# Swaps at the Interface of a DUF2750 Minibinder

The target is a DUF2750 domain-containing protein from Gammaproteobacteria, and the binder is a 72-residue minibinder.

Target sequence: MSITSKTDEEIIAIAQPMIDAVVNASNRQDWAAFCAYQTDEEAQDPNNKEHVLKLWQENEFFTSLSLDREILAVLRNNEVAQIVWKQTSDVVPGERLARYFIKEIDQQIKEIGFLIN

Starting binder, the first template: RYYDEDFKTLKELLEYYGIDADEDTLRQNYFETEDPHVDFLLLPVDENLKLLIEFDAETGEIIELYVDEKEQ

Every structure and every outcome below comes from a structure prediction model; nobody has measured binding.

## 1. F to M at position 31

On the binder's first strand, F31 packs against the target's L72, K86 and L97. What happens if its aromatic ring gives way to a flexible, unbranched side chain?

Result: predicted affinity falls sharply, and the template stays. The model no longer places the binder with confidence, so there are no new contacts to read. Methionine is also hydrophobic, so the likely loss is the flat, rigid ring itself.

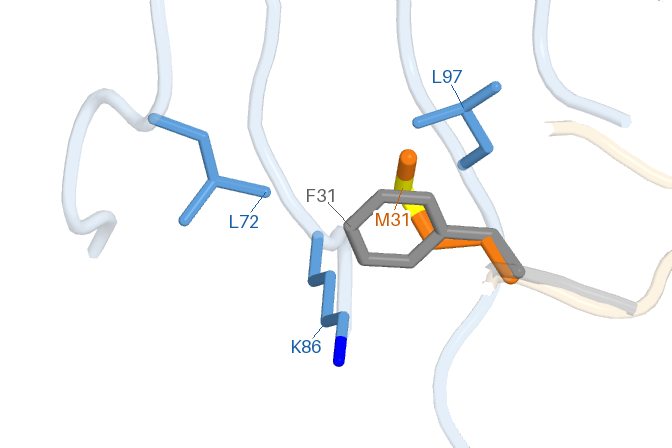
Close-up of F31M, with the old side chain in gray, the new one in orange and target residues L72, K86 and L97 in blue. Dashes in these pictures mark polar contacts in a single prediction; the description keeps to bonds found in a majority of the models.

## 2. Swaps at positions 34, 51, 66 and 68

This candidate combines E to D at position 34, L to R at 51, Y to F at 66 and D to N at 68. In the template, E34 packs on the target's R96 and pairs backbone to backbone with N117, while L51 only grazes L75. Y66 hydrogen-bonds to R99 and packs on F101. D68 forms a salt bridge with R76, bonds to its backbone and packs on L75. Can the interface absorb all four?

Result: predicted affinity falls, and the template stays. D34 makes only slight contact with R96, R51 finds no lasting partner, F66 packs on L75, and N68 keeps a hydrogen bond to R76 through its own backbone. Phenylalanine lacks the hydroxyl that tyrosine offers R99, which may contribute, but the four effects can't be separated.

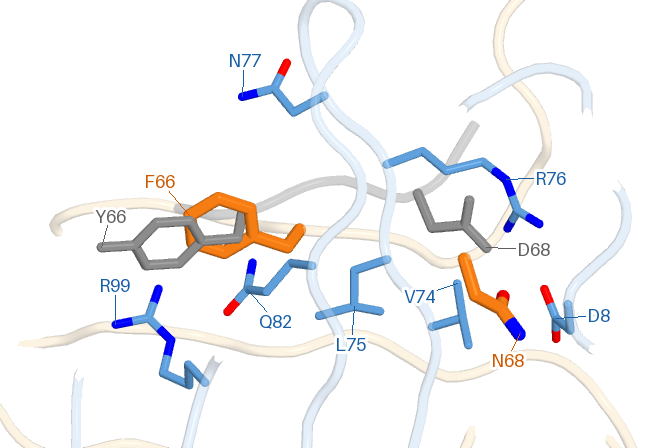
Close-up of D68N and Y66F, with target residues including L75, R76 and R99.

## 3. Swaps at positions 3, 23, 25 and 40

Here Y becomes E at position 3, E becomes D at 23, T becomes S at 25 and F becomes L at 40. The first three residues have no steady contact with the target. F40, on the second strand, packs on L97, R99 and N117. Does a smaller hydrophobic residue at 40 suffice in this company?

Result: predicted affinity falls sharply, and the template stays. The binder loses its confident placement. L40 gives up an aromatic ring, but the other three swaps may matter through the binder's own fold, so the cause remains open.

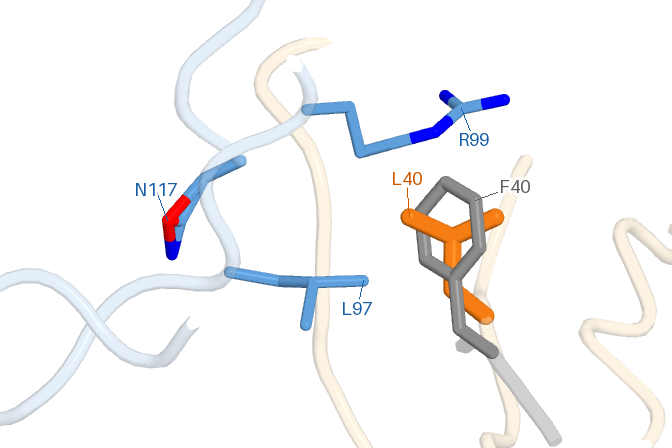
Close-up of F40L, with target residues L97, R99 and N117.

## 4. Swaps at positions 31, 40, 51 and 70

The candidate carries F to M at position 31, F to K at 40, L to I at 51 and K to I at 70. F31 and F40 both pack on the target's L97, with F31 also reaching L72 and K86, and F40 reaching R99 and N117. L51 touches L75 lightly, and K70 has no steady contact. Can the site manage without either ring?

Result: predicted affinity falls sharply, and the template stays. No reliable placement emerges. K40 would put a positive charge near the target's R99, a likely source of repulsion, although F31M is damaging even alone.

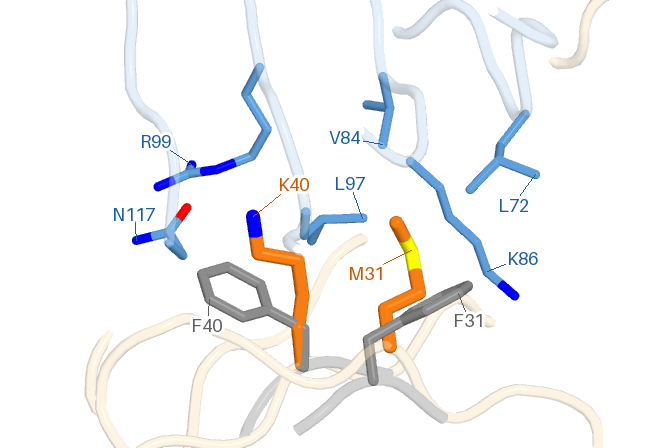
Close-up of F31M and F40K, laid onto the earlier design's pose, with target residues including L72, K86, L97 and R99.

## 5. Swaps at positions 2, 33, 34 and 40

Now Y becomes S at position 2, T becomes R at 33, E becomes S at 34 and F becomes Y at 40. Y2 brushes N77, T33 packs on N117, E34 packs on R96 and pairs with N117 through the backbone, and F40 covers L97, R99 and N117. Will an aromatic ring kept at 40 hold things together?

Result: predicted affinity falls sharply, and the template stays. Again the model can't settle the binder on the target. One plausible factor is charge: the set removes a negative side chain beside R96 and adds a positive one nearby.

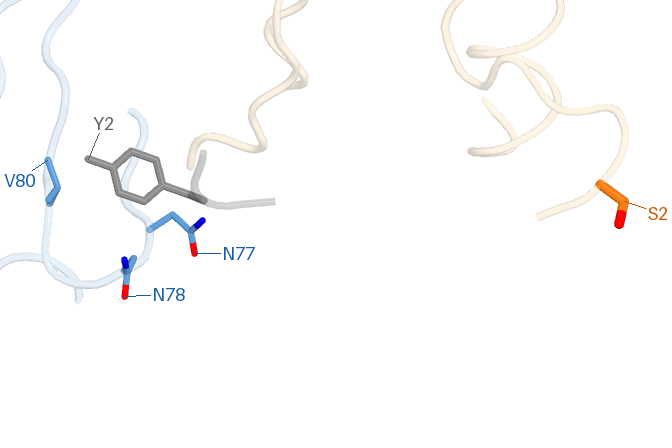
Close-up of Y2S, laid onto the earlier design's pose, with target residues N77, N78 and V80.

## 6. Swaps at positions 40, 50, 66 and 68

This set is F to W at position 40, K to R at 50, Y to F at 66 and D to N at 68. F40 packs on L97, R99 and N117, and K50's side chain hydrogen-bonds to the backbone of V74. Y66 serves R99 and F101, and D68 serves L75 and R76. Are these fairly conservative swaps tolerated together?

Result: predicted affinity falls sharply, and the template stays. Confidence in the placement is gone, and with it any view of new contacts. Nothing here singles out one swap.

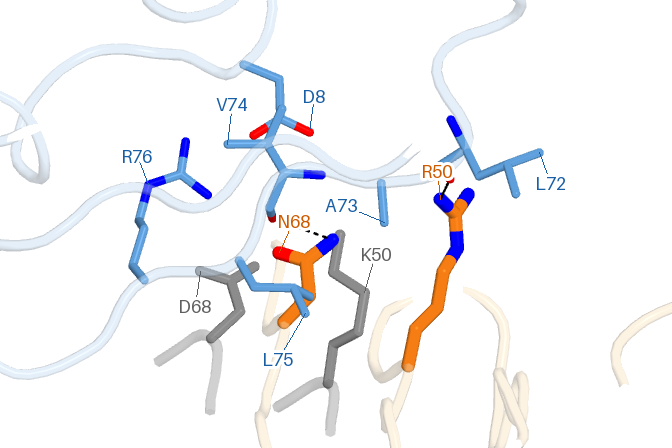
Close-up of D68N and K50R, with target residues including L72, V74, L75 and R76.

## 7. Y to I at position 66

Y66 sits on the fourth strand, hydrogen-bonding to the target's R99 and packing on F101. Can a branched aliphatic residue do its job?

Result: predicted affinity falls sharply, and the template stays. The binder has no trustworthy placement. Isoleucine has neither a ring to lay against F101 nor a polar group for R99, and with only one swap made, the loss belongs to position 66.

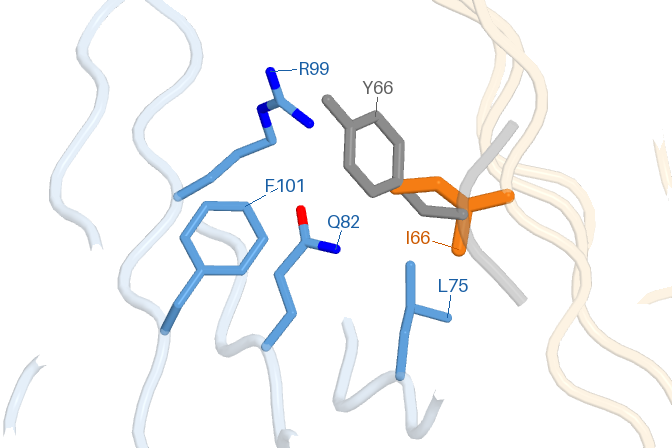
Close-up of Y66I, with target residues L75, Q82, R99 and F101.

## 8. E to A at position 69

E69 lies in the loop after the fourth strand and has no steady contact with the target. Is its side chain therefore dispensable?

Result: predicted affinity falls, and the template stays. A69 makes only a glancing contact with R76. The listed contacts don't explain the drop; perhaps a negative charge in this neighborhood helps at a distance, given the positive R76.

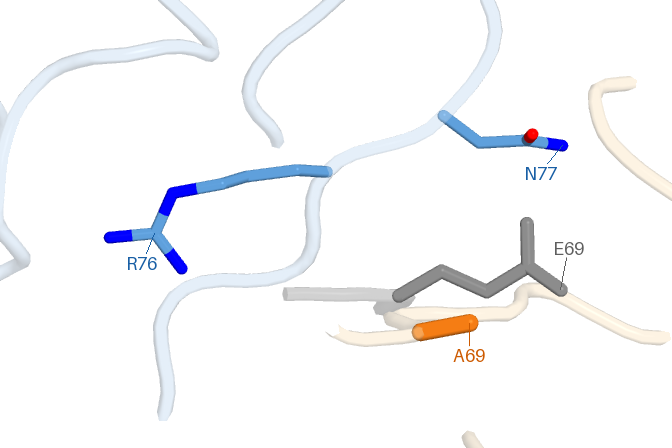
Close-up of E69A, with target residues R76 and N77.

## 9. D to N at position 68

D68, in the same loop, packs on L75, forms a salt bridge with R76 and bonds to R76's backbone. What does trading its charge for a neutral amide do on its own?

Result: predicted affinity rises, and N68 joins the template. N68 keeps a backbone hydrogen bond to R76 but loses the salt bridge. Elsewhere, K50 now bonds to the backbone of L72, Y66 packs on L75 and V67 pairs with R76 through the backbone, while F31 loses L72 and E34 loses its main contacts. The gain may reflect the lower cost of burying a neutral side chain than a charged one.

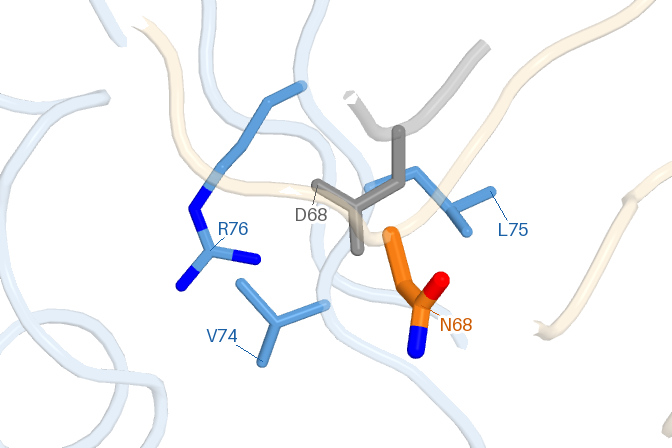
Close-up of D68N, with target residues V74, L75 and R76.

## 10. Swaps at positions 40, 66, 67 and 70

From the new template come F to L at position 40, Y to W at 66, V to S at 67 and K to P at 70. F40 packs on L97, R99 and N117; Y66 packs on L75 and bonds to R99; V67 pairs with R76 through the backbone; K70 packs on T7 and R76. Does a larger ring at 66 pay off alongside the rest?

Result: predicted affinity rises again, and all four swaps enter the template. W66 spreads over L75, R76, N77, V80, Q82 and F101. L40 retains only R99, S67 keeps the backbone pairing, P70 packs on S5, and E64 gains a hydrogen bond to N77. Tryptophan's broad aromatic surface is the likeliest contributor, though the swaps aren't tested apart.

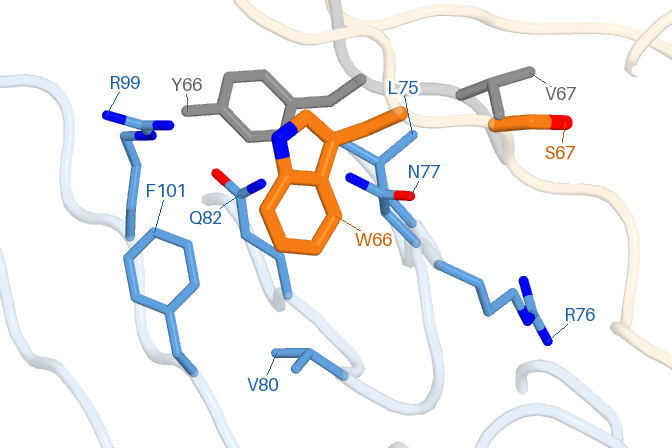
Close-up of Y66W and V67S, with target residues including L75, R76, N77, Q82 and F101.

## 11. Swaps at positions 34, 50, 66 and 69

The candidate has E to Y at position 34, K to L at 50, W to Q at 66 and E to L at 69. E34 lightly touches I116 and N117, K50 bonds to the backbone of L72, W66 has its wide packing, and E69 grazes R76. Can polar Q66 stand in for the ring?

Result: predicted affinity falls sharply, and the template stays. No confident placement survives. Glutamine lacks an aromatic surface and leucine can't make K50's hydrogen bond, so either could contribute.

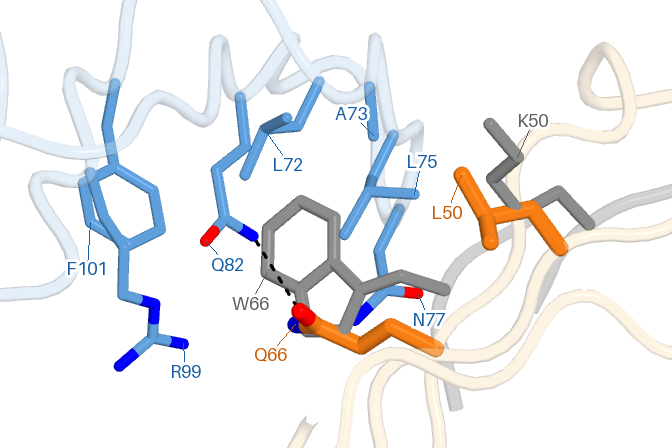
Close-up of W66Q and K50L, with target residues including L72, L75, Q82 and F101.

## 12. L to I at position 65

L65, on the fourth strand, only skims N77. Does moving the branch in its side chain matter?

Result: predicted affinity is essentially unchanged, and the template stays. I65 hydrogen-bonds to N77 through its backbone, and neighboring E64 also packs on N77. The two side chains are alike in size and greasiness, which fits the flat outcome.

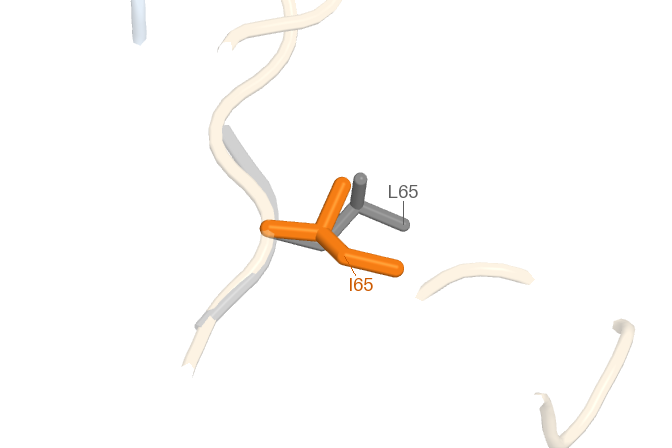
Close-up of L65I, with no target residue close enough to be drawn.

## 13. F to Y at position 31

In the current template, F31 packs on K86 and L97. Will the site accept a hydroxyl added to that ring?

Result: predicted affinity barely moves, and the template stays. Y31 holds both contacts, and L42 additionally packs on L72. Keeping the aromatic ring probably matters more here than the added polar group.

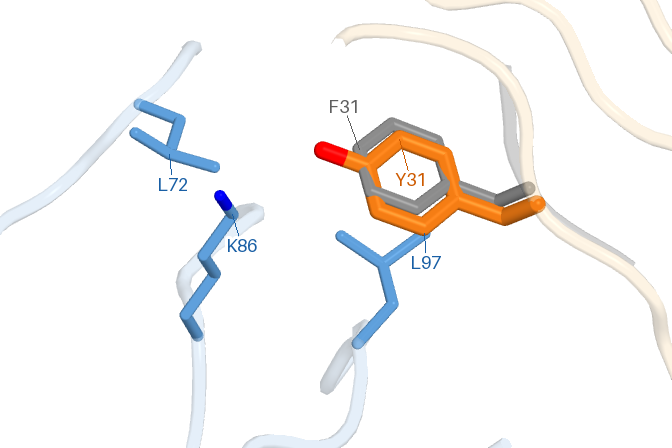
Close-up of F31Y, with target residues L72, K86 and L97.

## 14. Swaps at positions 32, 40, 69 and 71

This candidate carries E to L at position 32, L to A at 40, E to R at 69 and E to Y at 71. E32 brushes N117, L40 packs on R99 and E69 grazes R76. E71 does far more: it bonds to T4 and to the backbones of N78 and E79, and packs on T4, R76 and N77. Can tyrosine replace it?

Result: predicted affinity falls sharply, and the template stays, although this time the binder is still placed. Y71 keeps T4 and the bond to N78's backbone but loses the rest. A40 touches nothing steadily, R69 still grazes R76, and L32 gains a backbone bond to N117. E54 forms a salt bridge with R99, while F31 loses K86 and T33 loses N117. Losing glutamate's charge near R76 may hurt, but the blame is shared.

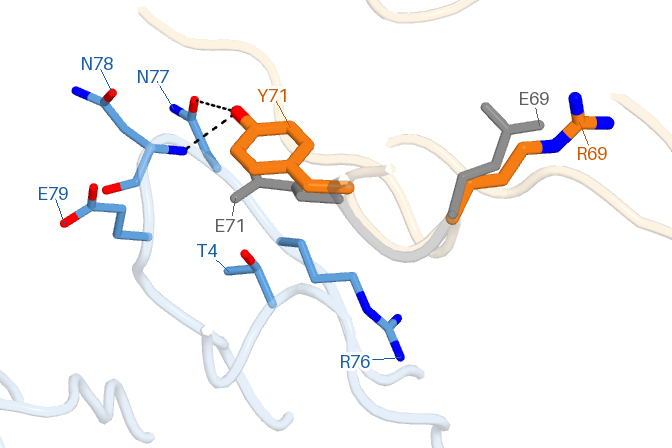
Close-up of E71Y and E69R, with target residues T4, R76, N77, N78 and E79.

## 15. N to Y at position 68

N68 holds R76 through a backbone hydrogen bond. Is there room for a large aromatic side chain here?

Result: predicted affinity falls sharply, and the template stays. The confident placement disappears. Tyrosine is much bulkier than asparagine, so crowding is a reasonable guess.

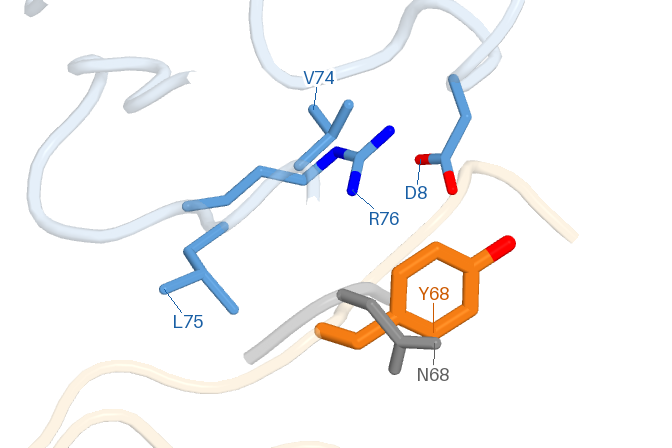
Close-up of N68Y, with target residues D8, V74, L75 and R76.

## 16. Swaps at positions 32, 64, 67 and 68

Last come E to M at position 32, E to H at 64, S to K at 67 and N to I at 68. E32 barely meets N117, E64 bonds to N77, and S67 and N68 both hold R76 through their backbones. Does the edge of the fourth strand tolerate such changes?

Result: predicted affinity falls sharply, and the template stays. The model finds no dependable placement. Isoleucine can't offer asparagine's polar group, a possible factor among four.

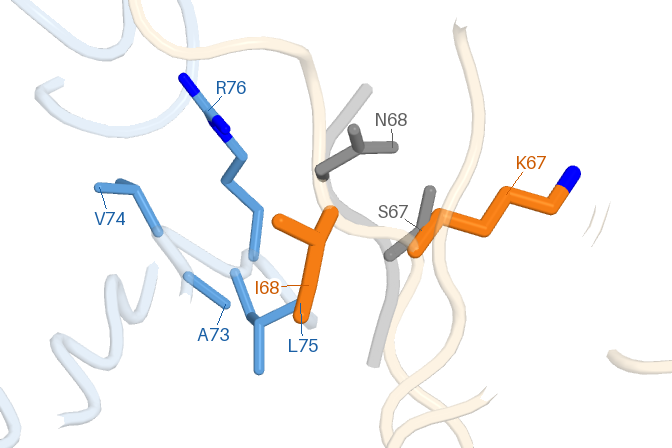
Close-up of N68I and S67K, laid onto the earlier design's pose, with target residues A73, V74, L75 and R76.

## The final design

The best design is the template from trial 10, carrying F40L, Y66W, V67S, D68N and K70P. Its predicted affinity is far above that of the start.

Final binder: RYYDEDFKTLKELLEYYGIDADEDTLRQNYFETEDPHVDLLLLPVDENLKLLIEFDAETGEIIELWSNEPEQ

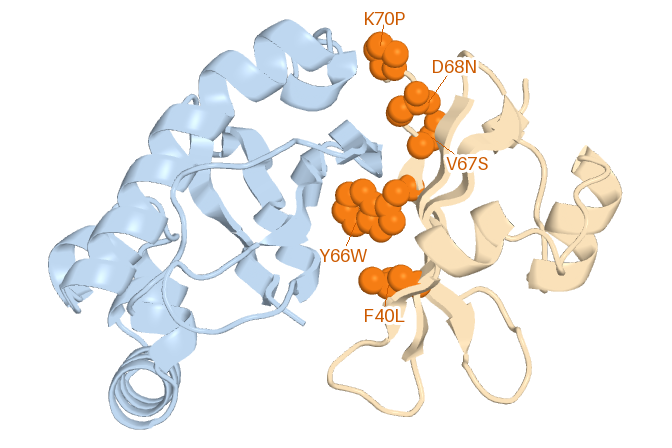
The whole final complex, with the target in pale blue, the binder in pale orange and the side chains that differ from the start as orange spheres.

## What this target wants from a binder

The predictions favor an aromatic residue at position 31, against K86 and L97: tyrosine matches phenylalanine, while methionine alone is costly. Position 66 also favors a ring. Tryptophan covers the most target surface, isoleucine fails alone, and phenylalanine and glutamine appear only in losing sets.

Position 68 favors a small, neutral, polar side chain. Asparagine beats aspartate when tested alone, and tyrosine there is best avoided. Keep the glutamate at 69, since alanine alone lowers the prediction. Glutamate at 71 has the richest set of polar contacts, though its replacement is tested only in company.

Other lessons are looser. Position 40 accepts leucine in the final design but not in an earlier set, so its effect depends on context or companions. K50 reaches the target's backbone, and both its replacements sit in losing sets. Position 65 takes leucine or isoleucine equally well. Above all, the predictions warn against removing the rings at 31 and 66 or placing bulk at 68.